# A nanobody against an Rrf2 family protein from Treponema

The target is an Rrf2 family protein from the bacterium Treponema, and the sequence used may be only one domain of it. Rrf2 proteins are typically transcription regulators that bind DNA. The binder is a nanobody, a single antibody domain that reaches its target mainly through three loops, CDR1 to CDR3. Both chains are numbered sequentially, so antibody numbering schemes do not apply.

Target sequence: MKISTRGKYALRFMFYMAEHGKDGFIALKDVSDYENISLKYLEQIAALLSKAGLLVSVRGPQGGYKLAKSPDRYTALDIIRVTEGDLSPVAETAGDGEKESDRIINEVLWKGLKTAVDDFLGSVTLEDLVNKSKTMEDFVYMI

Starting nanobody sequence: EVQLVESGGGLVQAGGSLRLSCVASGITIGDNNMAWYRQPPGNERDWVATITSVFTYYADSVKGRFTVSRDNAKNTLYLQMNSLEPEDTATYYCWDRTNKIWGQGTLVTVSS

Predicted complex (target, then binder):
């Protein structure tokens, strides 16, 4: 399981939007300058997020992007799902599930790990990331 | 007072189906981040499913068999459980992550 550069940048982009987006649309150039991410790469990420319904876009000289919902309505899992799809802790290989040992290890270890990661990422909102203090209590209790 | 109250649990044979309900009062669930957890007898509470404002998510053990949904007109979260197995025996809890409120639980027993 490895989050790509696209996933990392999507999280930073959404974080910026949550911090700075209260009063209207944000131009991608502003995000690019602040986060040091190329404008071209942000355009690709913003297109993905907008297509998935996480951002709203407006064309024109005062256009840009904003969050489609308030920050407390997004989870880290929602954002990562858009860029990474459904992540697995291990790669699939030829002959998967043929041996009893492989079936047991998959059922006990790999499925459990994936479940724990999805639950953790689903428990962290974009607002939690911006406001750090409440997330730490929930993480400790859930883990 | 804000409450989440689960219902629909009971005894069912393996292969059967149940639908759990979680009725909210004192709050509107709307598009809140909501989840189902279960606690098997003598074990820790495990995540089952999540519904966010955007997507639904499932633990691998229930994927394809369980469906989380909501009806905002009834202020209710649902868990449709199909093809039930004895391993699904647990107390099921509703969790509103947005408001950080747990329900009281409903027992599901799946006999072989």
């Amino acid at each position: 399981m490895k989050i790509s550069t696209r996933g990392k940048y999507a999280l930073r982009f959404m974080f910026y939007m949550a911090e700075h987006g209260k009063d209207g649309f944000i131009a991608l150039k502003d995000v690019s300058d602040y986060e040091n991410i190329s404008l071209k790469y942000l355009e690709q990420i913003a297109a993905l997020l907008s297509k998935a319904g996480l951002l709203v876009s407006v064309r024109g000289p005062q256009g840009g992007y904003k969050l489609a919902k308030s920050p407390d309505r997004y989870t880290a899992l929602d954002i990562i799902r858009v860029t990474e799809g459904d992540l697995s802790p291990v790669a699939e290989t030829a002959g998967d599930g043929e041996k009893e040992s492989d079936r047991i290890i998959n059922e006990v270890l790999w499925k459990g790990l994936k479940t724990a990661v999805d639950d953790f990422l689903g428990s962290v909102t974009l607002e939690d990331l911006v406001n750090k203090s409440k997330t730490m209590e929930d993480f400790v209790y859930m883990i | 007072e804000v409450q989440l109250v689960e219902s629909g649990g009971g005894l069912v044979q393996a292969g059967g189906s149940l639908r759990l309900s979680c009725v909210a009062s004192g709050i509107t669930i709307g598009d809140n981040n909501m989840a189902w957890y279960r606690q098997p007898p003598g074990n820790e509470r495990d995540w089952v499913a999540t519904i966010t404002s955007v997507f639904t998510y499932y633990a691998d053990s229930v994927k394809g068999r369980f469906t989380v949904s909501r009806d905002n007109a009834k202020n209710t979260l649902y868990l449709q459980m199909n093809s039930l197995e004895p391993e699904d025996t647990a107390t099921y809890y509703c969790w509103d992550r947005t408001n950080k409120i747990w329900g009281q639980g409903t027992l599901v027993t799946v006999s072989s």

The site combines helical surface with nearby loops. Its acidic residues include Asp78, Asp118, Asp119 and Asp128, its basic ones Lys69, Arg73, Arg81 and Lys114, and between them lie greasier patches around Leu54, Ala68, Tyr74 and Leu77. In the starting model, the binder's Asp31 (CDR1) paired with target Lys69 and Arg73, its CDR2 lay along the stretch from Leu54 to Val82, and its Arg97 (CDR3) paired with target Asp119. Framework residues Tyr37, Trp47, Asp60 and Lys63 added contacts at the edge.

The structures and binding effects described here are all computed estimates, which only experiments could confirm. Each variant is compared with the template, meaning the best design so far.

**Variant 1.** The changes were Asp31→Glu in CDR1 and Phe55→Asp in CDR2. Together they were predicted to be neutral, and the template stayed as it was. Asp31 had salt bridges to target Lys69 and Arg73; Glu31 kept the one to Lys69, while its backbone hydrogen-bonded to Arg73. Phe55 had packed against target Asp78, Arg81 and Val82, but Asp55 made only slight contact with Asp78. Keeping a negative charge at 31 probably helped, though the contacts do not explain why losing the Phe55 packing cost so little.

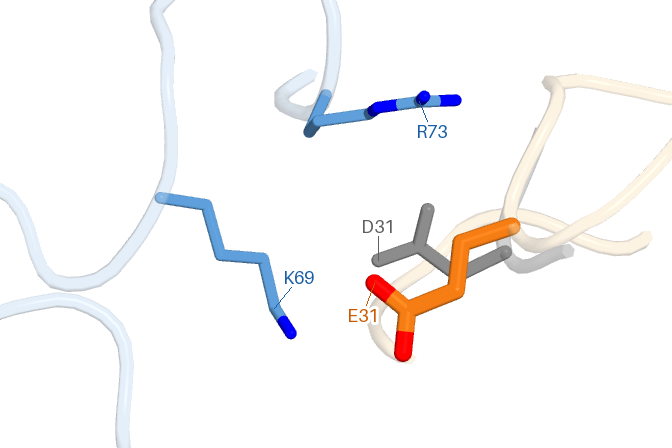
Asp31→Glu in close-up, with the old side chain in gray, the new one in orange, and target residues Lys69 and Arg73 in blue. Throughout, dashed lines are the polar contacts of just the one model drawn; the text goes by what most predictions agree on, which may be fewer bonds.

**Variant 2.** Asn33→His in CDR1 was combined with Arg97→Tyr in CDR3. The pair was predicted to impair binding, so the template was kept. Asn33 had hydrogen-bonded to the backbone of target Gly122. Arg97 had done the same, while also pairing with target Asp119 and packing on Ser123. Neither new side chain could be placed reliably. Tyrosine cannot replace arginine's positive charge beside an aspartate, which may be part of the loss, but the two changes were not separated.

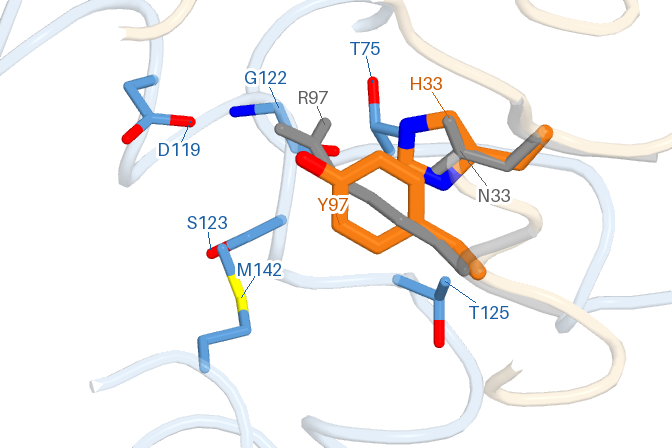
Asn33→His and Arg97→Tyr in close-up, with target residues Thr75, Asp119, Gly122, Ser123, Thr125 and Met142.

**Variant 3.** Here the single change was Ser53→Thr in CDR2. Predicted affinity fell, and the template was unchanged. Ser53 had packed on target Lys69 and hydrogen-bonded to the backbone of Arg73. Threonine also carries a hydroxyl and is only slightly larger, yet its position in the model was uncertain. The contacts therefore give no clear reason for the drop.

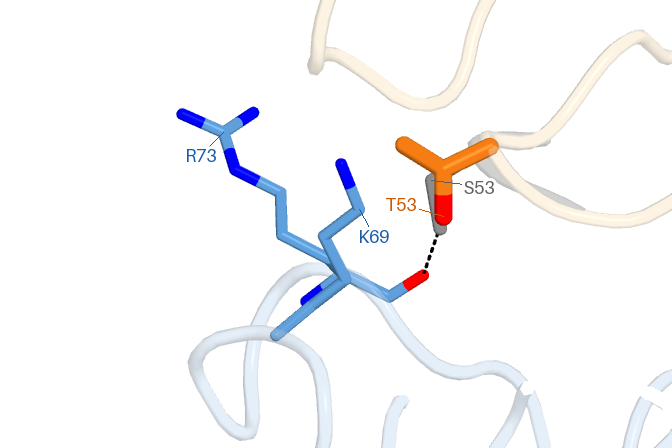
Ser53→Thr in close-up, with target residues Lys69 and Arg73.

**Variant 4.** Asp31→Thr and Ser53→Gly were made together. The combination was predicted to be deleterious, and the template carried on. The template's Asp31 held salt bridges to target Lys69 and Arg73, and its Ser53 touched the same two residues. Threonine has no charge and glycine no side chain, so both would be expected to give up interactions here. Neither residue was modelled with confidence, and the share of each is unknown.

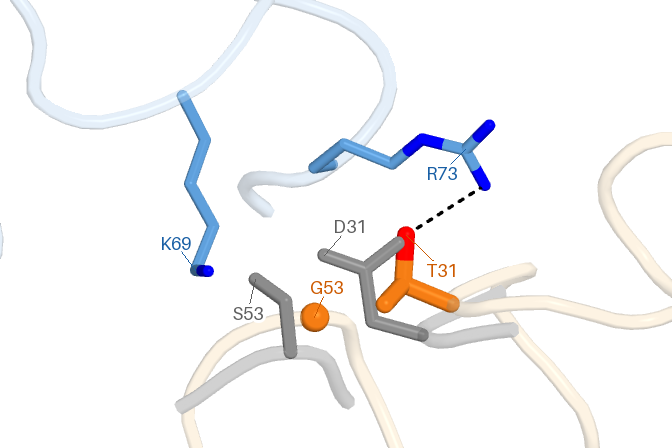
Asp31→Thr and Ser53→Gly in close-up, with target residues Lys69 and Arg73.

**Variant 5.** Ser53→Arg put a long, positively charged side chain in CDR2. It was predicted to impair binding, leaving the template in place. Serine's neighbors on the target, Lys69 and Arg73, are themselves positive, so repulsion is a plausible cause. The model gave no dependable placement for Arg53 that could test this idea.

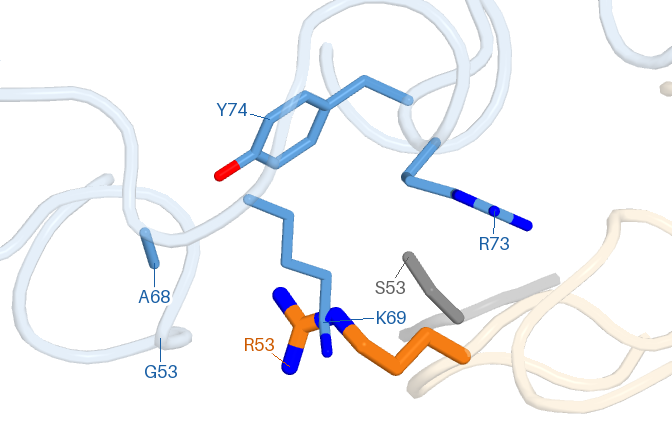
Ser53→Arg in close-up, laid onto the earlier design's pose, with target residues Gly53, Ala68, Lys69, Arg73 and Tyr74.

**Variant 6.** Tyr57→Leu in CDR2 accompanied Arg97→Pro in CDR3. Predicted affinity fell for the pair, and the template did not change. Tyr57 had packed on target Leu77, Asp78 and Arg81 and hydrogen-bonded to Asp78, while Arg97 had its salt bridge to Asp119. Leucine lacks tyrosine's hydroxyl and proline lacks arginine's charge, so both changes probably removed polar contacts. Neither new residue had a well-defined pose, and the effects cannot be divided between them.

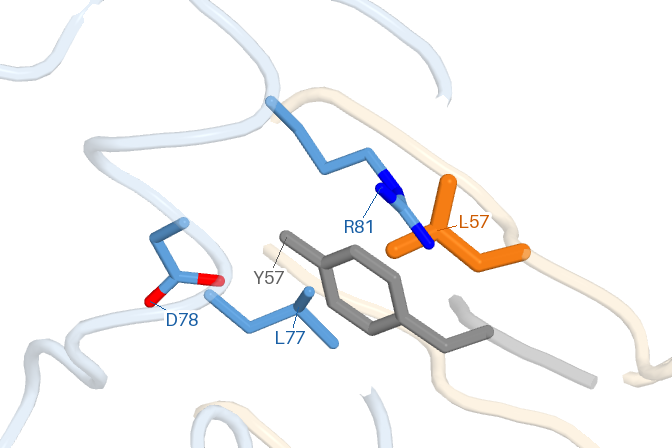
Tyr57→Leu in close-up, with target residues Leu77, Asp78 and Arg81.

**Variant 7.** Val54→Thr, also in CDR2, swapped a greasy side chain for a polar one of similar size. The change was predicted to be deleterious, and the template remained. Val54 had packed against target Leu54, Tyr74 and Asp78. A hydroxyl is a poorer match for a largely nonpolar pocket, which may account for the loss, although Thr54 itself was not placed with confidence.

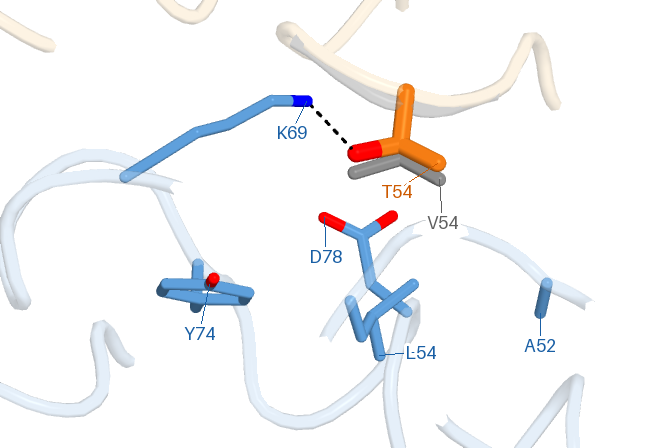
Val54→Thr in close-up, with target residues Ala52, Leu54, Lys69, Tyr74 and Asp78.

**Variant 8.** Ala59→Met lengthened a nonpolar side chain at the end of CDR2. It was predicted to improve binding, and the variant became the new template. The contacts do not show why: both Ala59 and Met59 only grazed target Thr115, and elsewhere the binder's Val54 lost its packing on target Tyr74. Any benefit from methionine's extra nonpolar surface remains a guess.

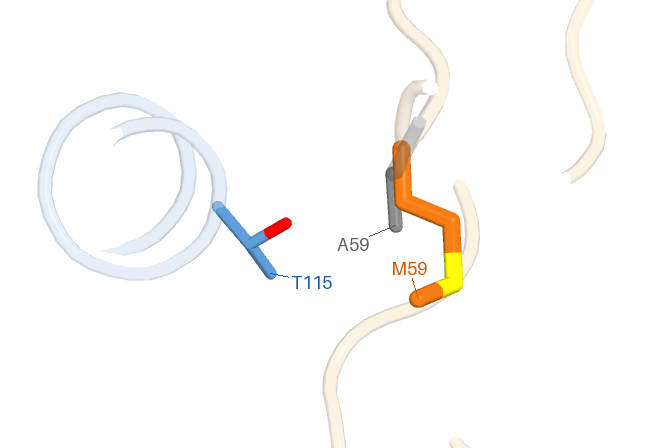
Ala59→Met in close-up, with target residue Thr115.

**Variant 9.** Ser53→Trp placed a large aromatic side chain in CDR2. Predicted affinity rose by a large margin, and Trp53 was carried into the template. Where Ser53 had packed only on target Lys69, Trp53 packed on Gly53, Leu54, Ala68, Lys69, Arg73 and Tyr74, and it kept the hydrogen bond to the backbone of Arg73. A broad aromatic surface probably suits this mix of greasy and basic residues, being large like arginine but without its repelling charge. The binder's Asp60 also no longer sat close to the like-charged target Asp86.

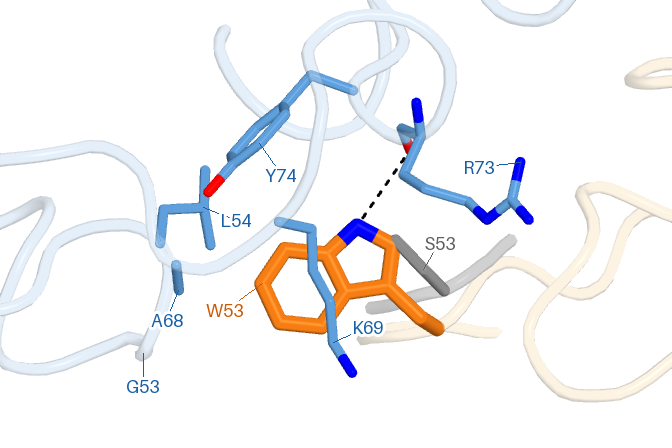
Ser53→Trp in close-up, with target residues Gly53, Leu54, Ala68, Lys69, Arg73 and Tyr74.

**Variant 10.** Tyr57→Arg was tried on its own. It was predicted to impair binding severely, so the template was retained. Tyr57 had packed on target Leu77 and Arg81 and hydrogen-bonded to Asp78. Arginine could in principle pair with that aspartate, but it has no aromatic ring and would bring positive charge near target Arg81. That may explain the loss, though Arg57 had no reliable pose.

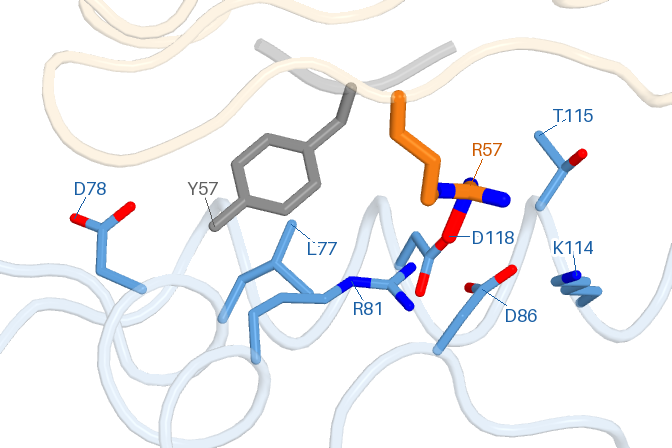
Tyr57→Arg in close-up, with target residues Leu77, Asp78, Arg81, Asp86, Lys114, Thr115 and Asp118.

**Variant 11.** Asn33→Tyr enlarged a CDR1 side chain. Predicted affinity dropped sharply, and the template stood. In this template Asn33 made only light contact with target Asp72, Arg73, Thr75 and Thr125, so little bonding was there to be lost. Tyrosine's bulk may instead have been hard to fit, but its placement was too uncertain to show this.

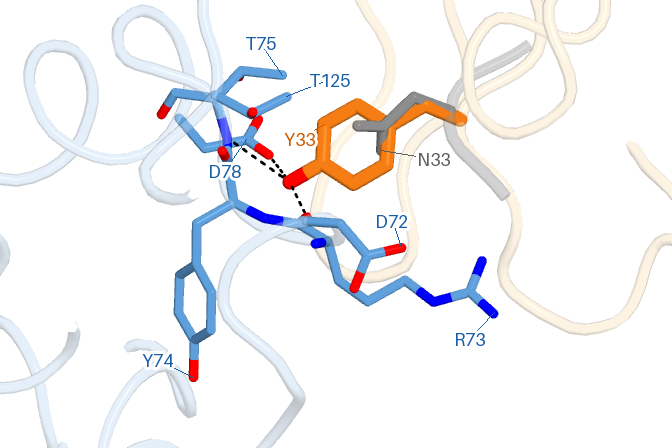
Asn33→Tyr in close-up, with target residues Asp72, Arg73, Tyr74, Thr75, Asp78 and Thr125.

**Variant 12.** Tyr57→Asn replaced the CDR2 tyrosine with a small polar residue. The change was predicted to be strongly deleterious, and the template was not updated. Asparagine can form hydrogen bonds, but it lacks the ring that had packed on target Leu77 and Arg81. Losing that surface is a likely contributor, though the model did not settle on a position for Asn57.

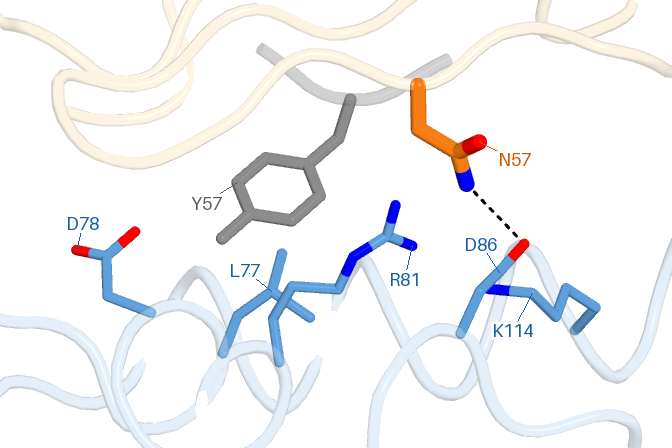
Tyr57→Asn in close-up, with target residues Leu77, Asp78, Arg81, Asp86 and Lys114.

**Variant 13.** Asn33→Leu in CDR1 was paired with Val54→Ile in CDR2. Together they were predicted to improve binding, and both entered the template. Leu33 packed on target Arg73 and Thr75, which Asn33 had only brushed. Ile54 packed on target Gly53 and Leu54, whereas Val54 had contacted Leu54 and Asp78. The binder's Arg97 also switched partners, from target Asp119 and Gly122 to Asp128 and the backbone of Ser123. Added nonpolar surface probably helped, but the gain cannot be assigned to either change.

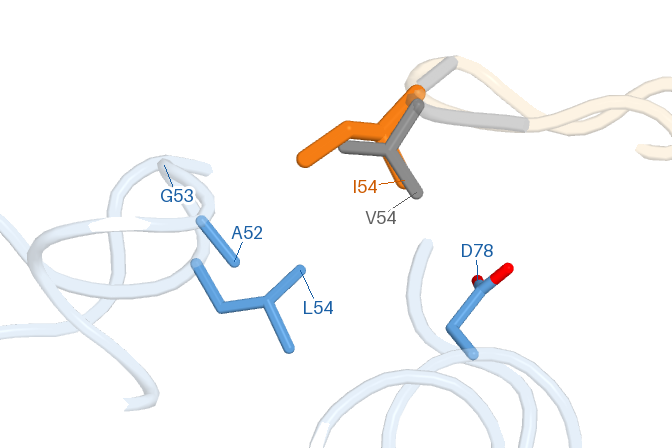
Val54→Ile in close-up, with target residues Ala52, Gly53, Leu54 and Asp78.

**Variant 14.** Asn32→Glu in CDR1 came with Tyr57→Asn, now on the newer template. The pair was predicted to impair binding greatly, and the template held. Glu32 touched target Arg73 as lightly as Asn32 had. Asn57 hydrogen-bonded to target Asp78 and Arg81 and still packed on Leu77, but lost tyrosine's packing on Asp78 and Arg81 and its bonds to the backbone of Leu77 and Asp78. The binder's Trp53 also lost its packing on target Ala68. Tyr57→Asn alone had already been strongly unfavorable, so the smaller side chain is a likely contributor; the effect of Glu32 is unresolved.

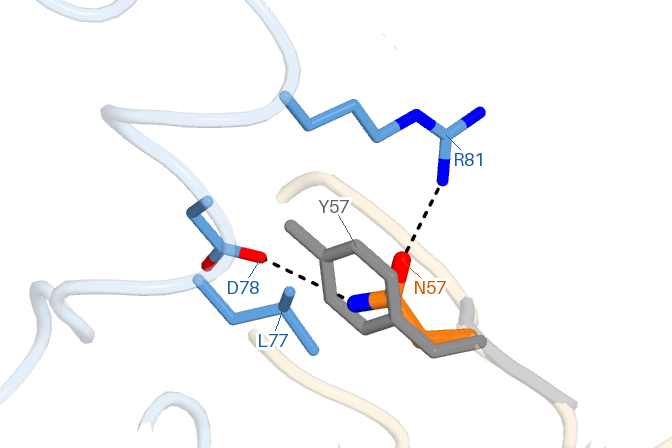
Tyr57→Asn in close-up on the newer template, with target residues Leu77, Asp78 and Arg81.

**Variant 15.** Thr98→Ile made a CDR3 side chain greasier. It was predicted to be neutral, and the template was kept. Thr98 had only skimmed target Arg73, while Ile98 packed on Asp72. A nonpolar side chain against a charged aspartate probably gains little.

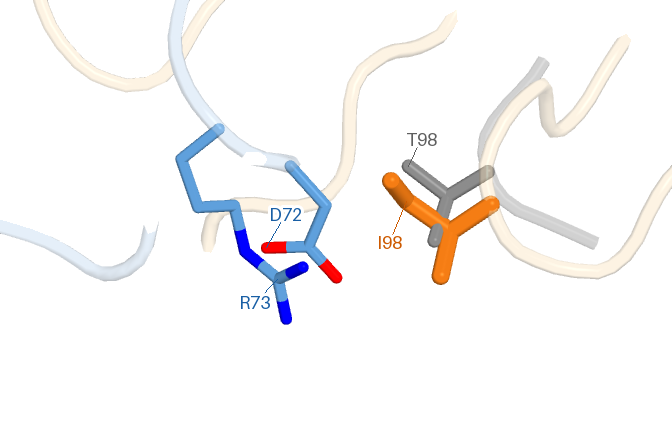
Thr98→Ile in close-up, with target residues Asp72 and Arg73.

**Variant 16.** Gly30→Asp added a negative charge in CDR1. Predicted affinity was essentially unchanged, and so was the template. Neither Gly30 nor Asp30 made lasting contact with the target, which fits the lack of effect.

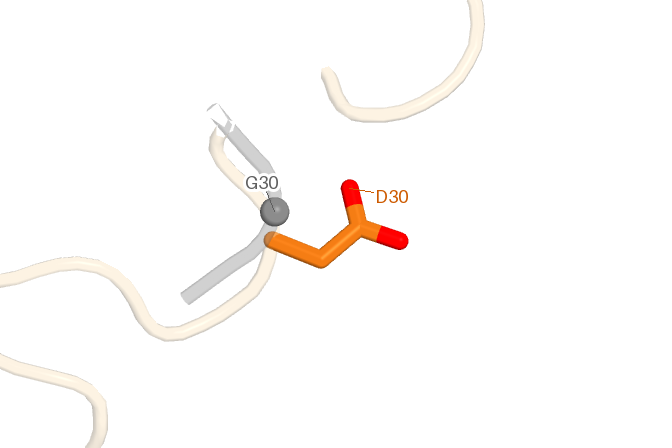
Gly30→Asp in close-up, where no target residue lies near enough to be drawn.

**Variant 17.** Arg97→Gly removed a CDR3 side chain, this time as a lone change. It was predicted to impair binding, and the template stayed. Arg97 had paired with target Asp128 and hydrogen-bonded to the backbone of Ser123; Gly97 had no steady contact. The binder's Lys100 picked up a salt bridge to Asp128 and its Trp95 packed on Ser123, but Leu33 lost its packing on target Arg73. The new contacts apparently did not make up for the missing arginine.

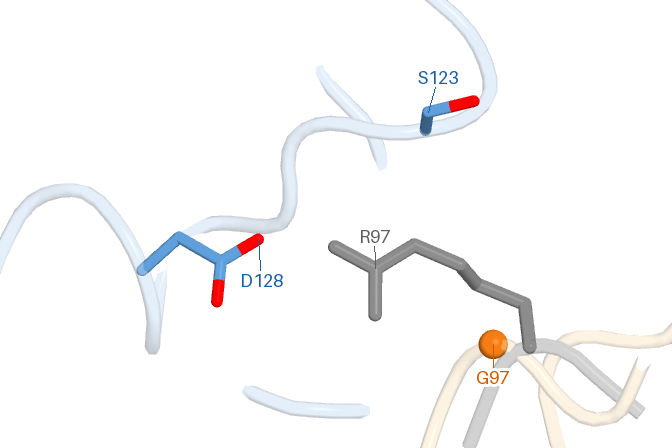
Arg97→Gly in close-up, with target residues Ser123 and Asp128.

The best design overall was therefore the template from variant 13, which carries Asn33→Leu, Ser53→Trp, Val54→Ile and Ala59→Met. Its predicted affinity is far above that of the starting nanobody, and its interface was modelled with confidence.

Best design sequence: EVQLVESGGGLVQAGGSLRLSCVASGITIGDNLMAWYRQPPGNERDWVATITWIFTYYMDSVKGRFTVSRDNAKNTLYLQMNSLEPEDTATYYCWDRTNKIWGQGTLVTVSS

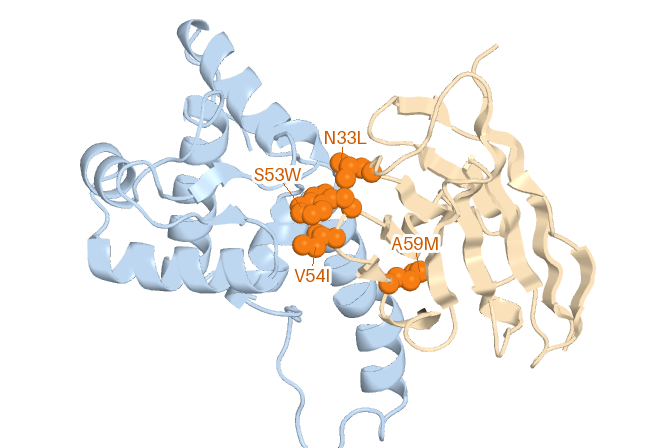
The whole complex of the best design, with the target in pale blue, the binder in pale orange, and the side chains that differ from the start as orange spheres.

**What this target wants from a binder**

The predictions favor a CDR2 that covers the surface from target Leu54 to Arg81. Position 53 is best served by a large, uncharged aromatic: tryptophan brought a large predicted gain, while threonine and arginine each lost, as did glycine alongside another change. Position 57 favors tyrosine, which offers both a ring for target Leu77 and Arg81 and a hydroxyl for hydrogen bonding near Asp78. Arginine and asparagine were each strongly unfavorable there, and leucine did poorly in a pair. Position 54 favors a nonpolar side chain against target Leu54. Valine served better than threonine, and isoleucine was part of a successful pair.

In CDR3, arginine at 97 is favored for its charge, which can reach target Asp119 or Asp128. Removing it alone was unfavorable. In CDR1, leucine at 33 looks promising, but it was tested only together with Ile54, and tyrosine there was strongly unfavorable. An acidic residue at 31 suits target Lys69 and Arg73, although both tests of that position included a second change. Methionine at 59 is favored for reasons the contacts do not reveal, while positions 30 and 98 seem tolerant of the changes tried.

The predictions advise against adding positive charge beside target Lys69 and Arg73, shrinking Tyr57, or placing a polar side chain against target Leu54. Tyr37, Trp47, Thr52, Asp60 and Lys63 also touch the target in the model, but none was changed, so their importance remains open.